Researcher: The target is a DUF3263 domain-containing protein from Mycobacteriaceae, with the sequence: MHLDWYDRGILAFVLGCESGSGPSDDASLAQFGITTPRVMRRFDAVLDTVRSHQIPLDDADLTLVRQAVDYRDHMPRTG

The starting minibinder is: GEEEEELSEEELERIVRELEREAEKRGVKAKIEKRNGKIALIFDEPDSEEEEEKQIALFKNFQKKLKNNPEVAKELARRLQ

A model of the two together, with the target as the first chain:
């Protein structure tokens, strides 16, 4: 199976950003018409759904999801 | 694709009206803006998860129209300068 193309776009967009601090609001609005906090909220939701249900993905989407999970796991957090 | 600028204004107006109709039918407020040389559909913060999914559906519909009509995307970008 494969990710919905909107969700795949969200993951690819976040991972393709120039810095580890995530996309800018300007970039997020240009690509999806929403601000970065909303992009990141969808990013988290996609990963939670895929991981919780162990959804079988094709190789390309699986690679993308693994990279996205790694990105989220290495993000700095206060708690 | 076509590189001519002979896309009729009637076709452009029809596509814009279709977008506005789709937005109204779905109950979604959206604005068309030019950003980074591309046409973007801008949404307000949703009041619910249901509203957010309606925004995504409209976004998908809009992107499909632009992909199917690349000259429309170019002409809209030119007009919105």
């Amino acid at each position: 199976m494969h990710l919905d193309w909107y969700d795949r776009g969200i993951l690819a967009f976040v991972l393709g950003c120039e810095s580890g601090s995530g996309p800018s609001d300007d970039a997020s609005l240009a690509q999806f018409g929403i601000t970065t906090p909303r992009v990141m909220r969808r990013f988290d939701a996609v990963l939670d759904t895929v991981r919780s249900h162990q959804i079988p993905l094709d190789d390309a989407d699986l690679t993308l999801v693994r990279q996205a999970v790694d990105y989220r796991d290495h993000m700095p957090r206060t708690g | 694709g076509e590189e001519e600028e002979e896309l009729s204004e009637e076709e452009l107006e029809r596509i814009v009206r279709e977008l506005e109709r789709e937005a109204e039918k779905r109950g979604v407020k959206a604005k068309i803006e030019k950003r980074n040389g591309k046409i973007a559909l801008i949404f307000d913060e949703p009041d619910s998860e249901e509203e957010e999914e309606k925004q995504i559906a409209l976004f998908k519909n809009f992107q499909k129209k632009l992909k199917n009509n690349p000259e429309v995307a170019k002409e809209l970008a030119r007009r919105l300068q």

Modeller: All structures and binding changes here are computed predictions, not measurements.

Researcher: What comes of changing the binder's R to K at position 35 and F to Y at position 59?

Modeller: Predicted binding is about the same, so the starting design remains the parent. On strand 1, K35 loses the salt bridge to target D26 and contact with L29. On helix 2, Y59 still sits against target W5, Y6 and F32, adding a hydrogen bond to the Q31 backbone. Loss and gain may cancel.

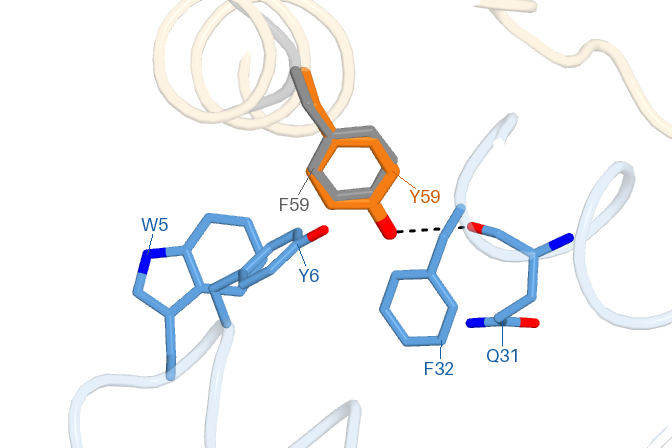
F to Y at position 59, old side chain gray and new orange, with target W5, Y6, Q31 and F32 in blue. Each close-up shows one of several predicted models, with close polar atoms joined by dashes; a bond that most other predictions lack is treated as absent in the text.

Researcher: And A to P at position 40, D to A at 44, I to L at 56 and K to Y at 60?

Modeller: That design is predicted to bind far worse and cannot be placed reliably. Proline may disrupt strand 2, and tyrosine cannot reproduce K60's salt bridge to target D4.

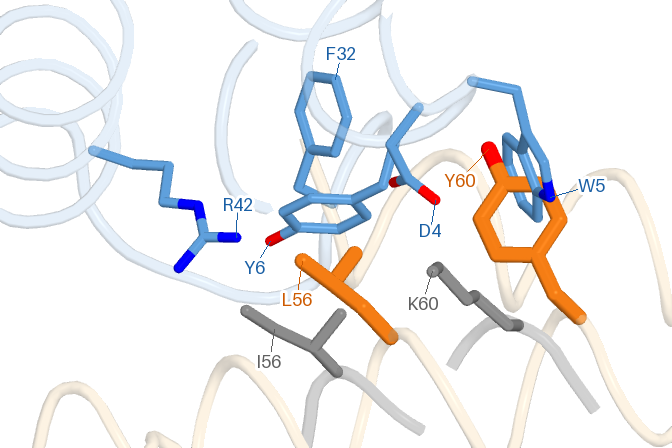
K to Y at position 60 and I to L at 56, overlaid on the parent's pose near target D4, W5 and Y6.

Researcher: What about L to M at position 41, E to Q at 52, F to L at 59 and Q to D at 63?

Modeller: It scores far below the parent, with no dependable pose. Removing F59's ring from the target's aromatic patch could hurt, as could neutralizing E52, which pairs with target R41.

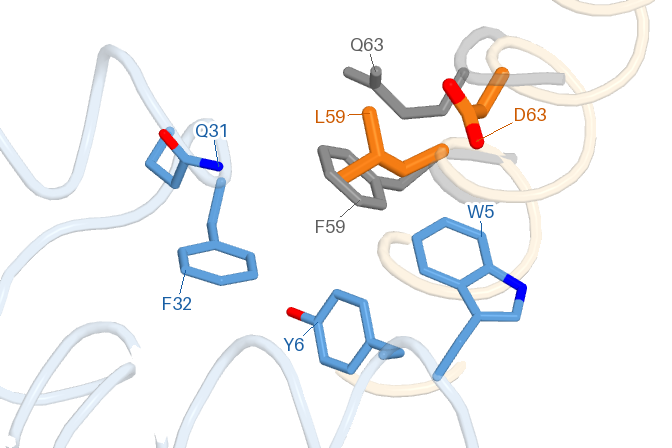
F to L at position 59 and Q to D at 63, overlaid on the parent's pose near target W5, Y6 and F32.

Researcher: How about R to H at position 35 and I to V at 42?

Modeller: This is expected to enhance affinity and becomes the parent. H35 replaces the salt bridge to target D26 with a hydrogen bond, retaining contact with L29 and A30. The smaller V42, on strand 2, still reaches target L29, and binder E45 gains a salt bridge to target R41. Either substitution could be responsible.

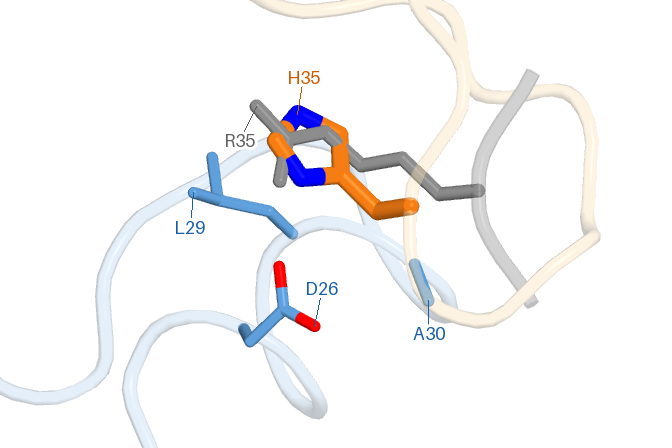
R to H at position 35, with target D26, L29 and A30.

Researcher: Then L to V at position 12, N to D at 36, N to V at 61 and E to N at 71?

Modeller: The design is predicted to bind better, and all four carry forward. Loop residue D36 gains a hydrogen bond to target D26 involving the backbone, while binder K38 settles against target A30. These gains may outweigh the repulsion between the two aspartates. The other three substitutions lie in helices without lasting target contact.

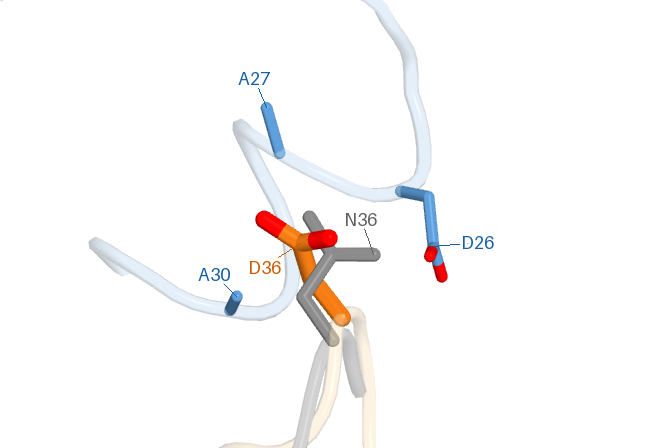
N to D at position 36, with target D26, A27 and A30.

Researcher: And F to I at position 43, P to A at 46, I to L at 56 and K to A at 60?

Modeller: The calculation strongly disfavors it, leaving its placement uncertain. The salt bridge to target D4 becomes impossible, and the loop substitutions might disturb F43's backbone hydrogen bond to target G33.

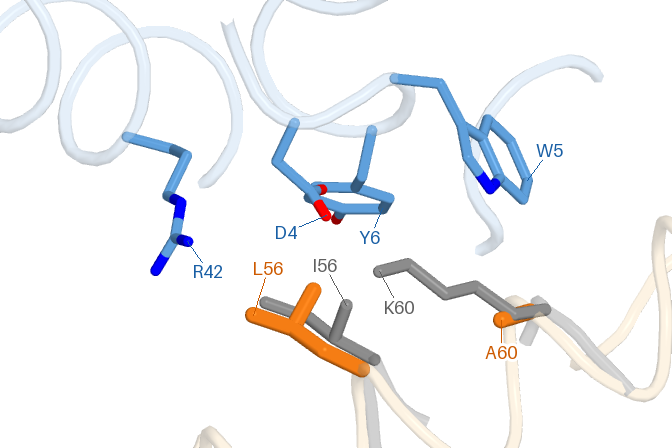
K to A at position 60 and I to L at 56, overlaid on the parent's pose near target D4, W5 and Y6.

Researcher: What about V to I at position 28 and Q to R at 63?

Modeller: It scores level with the parent, which stays. Arginine lies against target W5 as glutamine does, and binder loop position 28 makes no consistent contact.

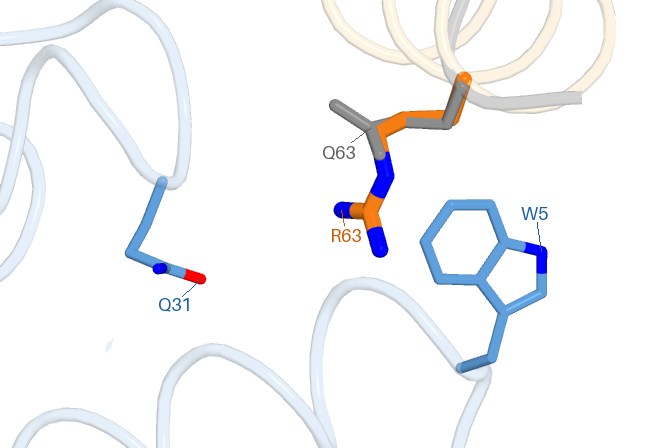
Q to R at position 63, with target W5 and Q31.

Researcher: Next, E to D at position 45, E to P at 52, I to L at 56 and Q to M at 63?

Modeller: By the model, it is much less likely to bind, and no clear pose emerges. Proline may distort helix 2, and the shorter D45 may miss target R41.

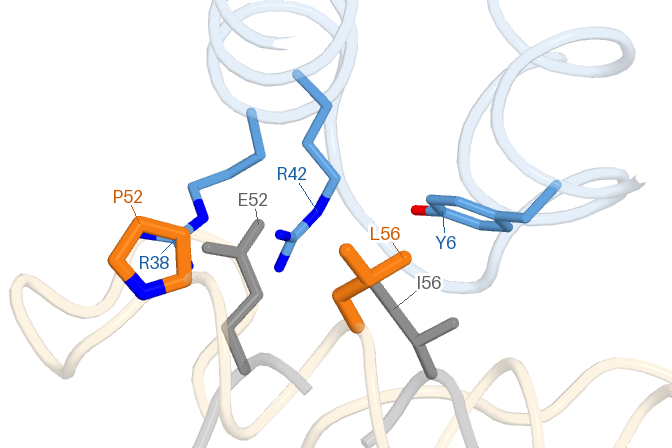
I to L at position 56 and E to P at 52, with target Y6, R38 and R42.

Researcher: And V to H at position 42 with K to I at 60?

Modeller: That is expected to reduce affinity sharply, with no trustworthy pose. Polar histidine may fit poorly against target L29, and isoleucine offers no charge to target D4.

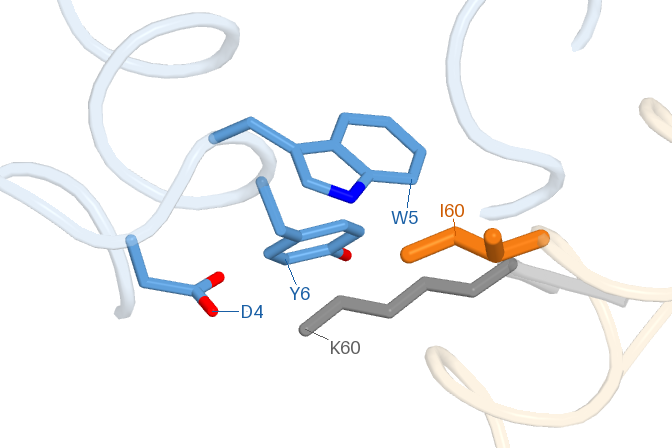
K to I at position 60, overlaid on the parent's pose near target D4, W5 and Y6.

Researcher: How do D to Q at position 36 and I to M at 56 fare?

Modeller: They score below the parent. Q36 rests against target D26, A27 and A30 without the hydrogen bond, and binder K38 leaves target A30. M56 keeps target Y6 and adds R42, apparently without making up the difference.

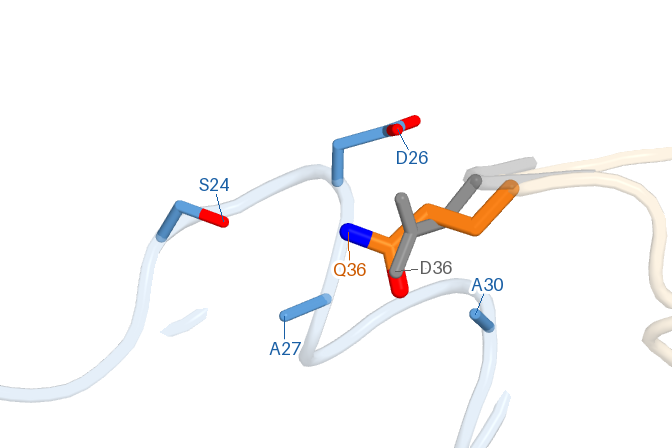
D to Q at position 36, with target D26, A27 and A30.

Researcher: What of A to F at position 40, F to R at 43, E to Y at 45 and K to G at 60?

Modeller: It is predicted to bind far worse, and its pose is unresolved. The charged partners of target R41 and D4 are gone, and phenylalanine may crowd target A30.

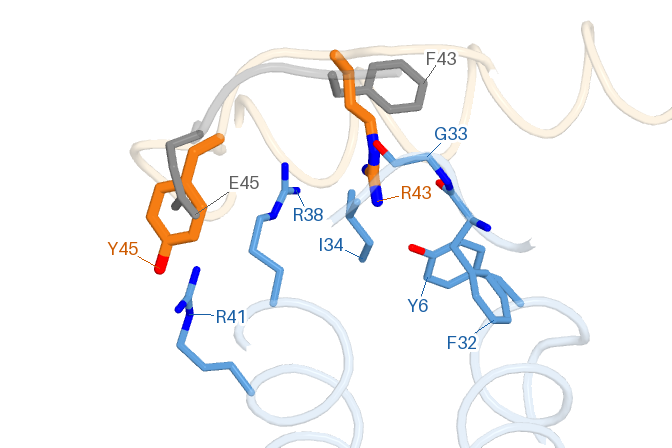
F to R at position 43 and E to Y at 45, overlaid on the parent's pose near target G33, R38 and R41.

Researcher: Then L to Y at position 41, V to L at 42, E to V at 45 and E to M at 53?

Modeller: This is strongly disfavored by the calculation. Salt bridges to target R41 and R42 disappear, L42 only grazes target L29, and Y41 remains peripheral. Binder D36 and K38 also lose their contacts, although F43 gains a backbone hydrogen bond to target R38. Lost charge pairing and looser strand packing plausibly both contribute.

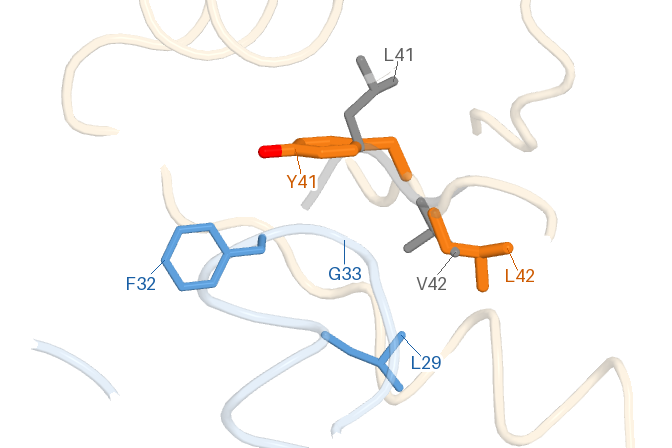
V to L at position 42 and L to Y at 41, with target L29, F32 and G33.

Researcher: And E to A at position 45, P to D at 46, E to D at 53 and I to V at 56?

Modeller: Expected affinity hardly changes, so the parent stays. Positions 45 and 53 lose their salt bridges, but D46 pairs with target R38 and R41, and binder E52 with target R42. Neighboring acids seem able to take over. V56 keeps contact with target Y6.

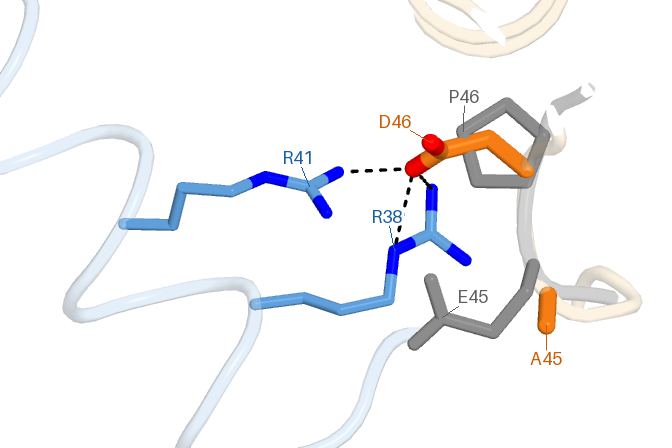
P to D at position 46 and E to A at 45, with target R38 and R41.

Researcher: What about Q to R at position 63 with K to L at 65?

Modeller: The calculation shows no real preference, and neither is kept. R63 again meets target W5, while position 65, also on helix 2, has no regular partner.

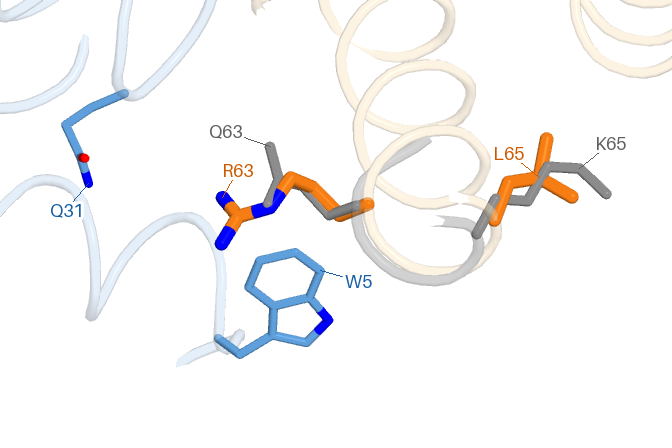
Q to R at position 63 and K to L at 65, with target W5 and Q31.

Researcher: Next, H to K at position 35, D to N at 36, V to G at 42 and F to L at 59?

Modeller: It scores far below the parent and lacks a credible pose. Glycine leaves no side chain for target L29, leucine removes an aromatic ring, and hydrogen bonding to target D26 may suffer.

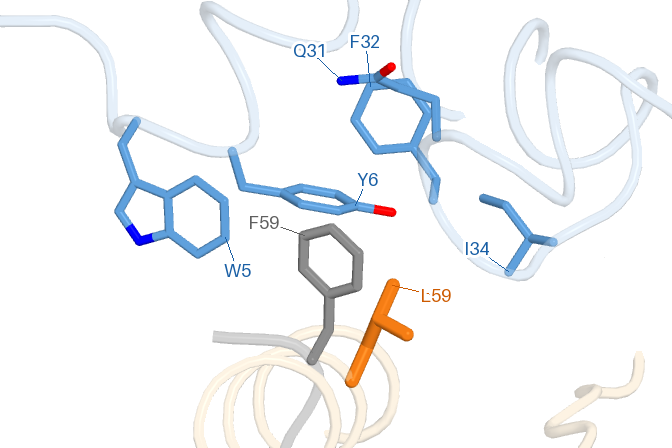
F to L at position 59, with target W5, Y6, F32 and I34.

Researcher: And F to Y at position 43 with F to L at 59?

Modeller: The pair is predicted to bind much worse. Y43 preserves the backbone hydrogen bond to target G33, whereas L59 keeps target Y6 and F32 but loses W5 and Q31. That suggests leucine is too small to span the patch, though its effect is not isolated.

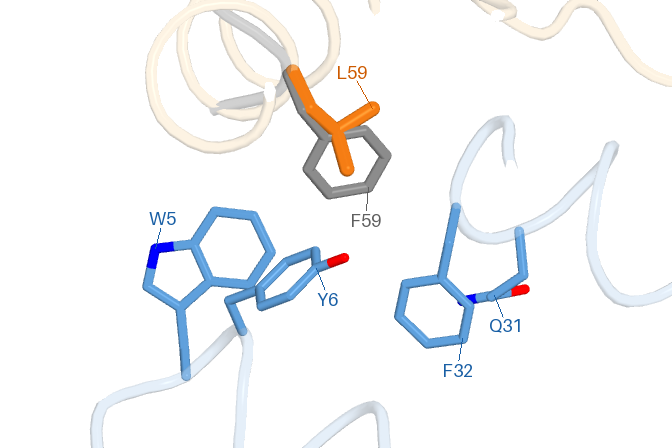
F to L at position 59, with target W5, Y6, Q31 and F32.

Researcher: How about I to L at position 32 with Q to R at 63?

Modeller: Modelled binding is similar, and the parent stays. Position 32, on strand 1, has no persistent contact, and R63 retains target W5. Binder K38 loses target A30 at little apparent cost.

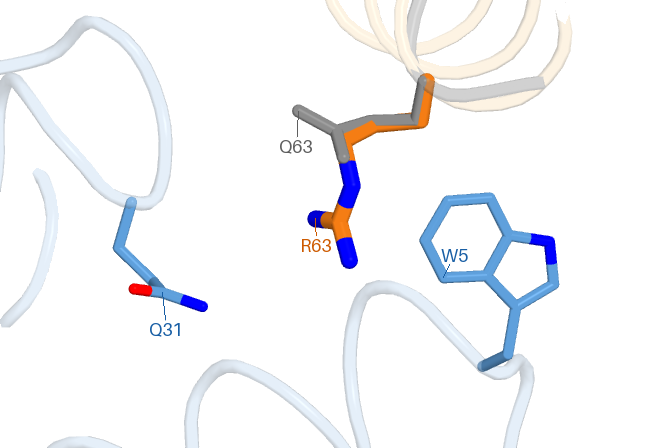
Q to R at position 63, with target W5 and Q31.

Researcher: Then D to N at position 44, E to L at 45, F to H at 59 and K to M at 60?

Modeller: A large reduction in affinity is expected. The pose shifts, with positions 44 and 45 releasing target R38 and R41. H59 and M60 touch target Y6 but lose W5, and the D4 salt bridge goes. A new bridge from binder E52 to target R41 seems insufficient compensation.

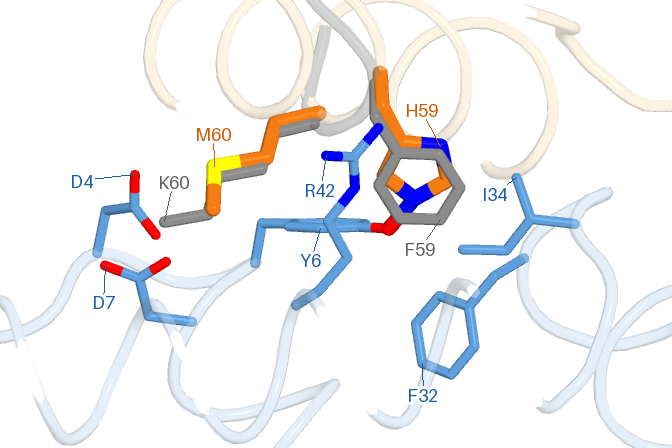
F to H at position 59 and K to M at 60, with the parent overlaid on the new pose near target D4, Y6 and F32.

Researcher: And L to Q at position 41 with K to N at 60?

Modeller: It is less likely to bind, by the model. Position 41 only brushes target F32 and G33 either way. The short, neutral N60 loses both target D4 and W5, making it the likelier cause.

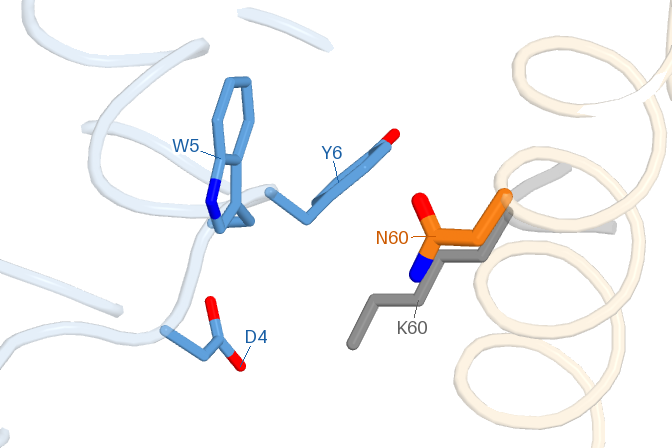
K to N at position 60, with target D4, W5 and Y6.

Researcher: Which design is best overall?

Modeller: The one carrying V12, H35, D36, V42, V61 and N71 has a confidently modelled interface and is predicted to bind far better than the start: GEEEEELSEEEVERIVRELEREAEKRGVKAKIEKHDGKIALVFDEPDSEEEEEKQIALFKVFQKKLKNNPNVAKELARRLQ

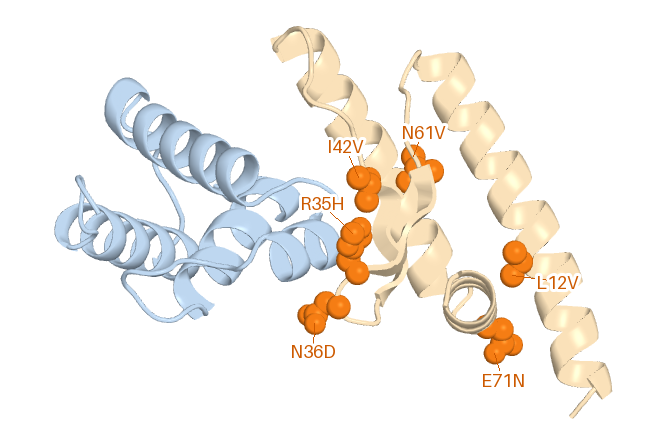
The final complex, target pale blue and binder pale orange, with side chains that differ from the start as orange spheres.

Researcher: What does this target want from a binder?

Modeller: Substitutions come in groups here, so individual preferences are inferred. On helix 2, the predictions favor a large aromatic, F or Y, at position 59 against target W5, Y6 and F32, and lysine at 60, whose length and charge suit target W5 and D4. Position 56 accepts isoleucine or valine against target Y6, and 63 glutamine or arginine against target W5.

Around the strands, they favor H35 and D36 hydrogen bonding to target D26, a small A40 beside target A30, and a beta-branched hydrophobic residue at 42 against target L29. The following loop supplies backbone hydrogen bonds to target G33 and R38. Acids at binder 45 or 46 and at 52 or 53 complement the target's arginines.

The predictions argue against shrinking F59, replacing K60, putting proline into strand 2 or helix 2, and removing those acids without a nearby replacement.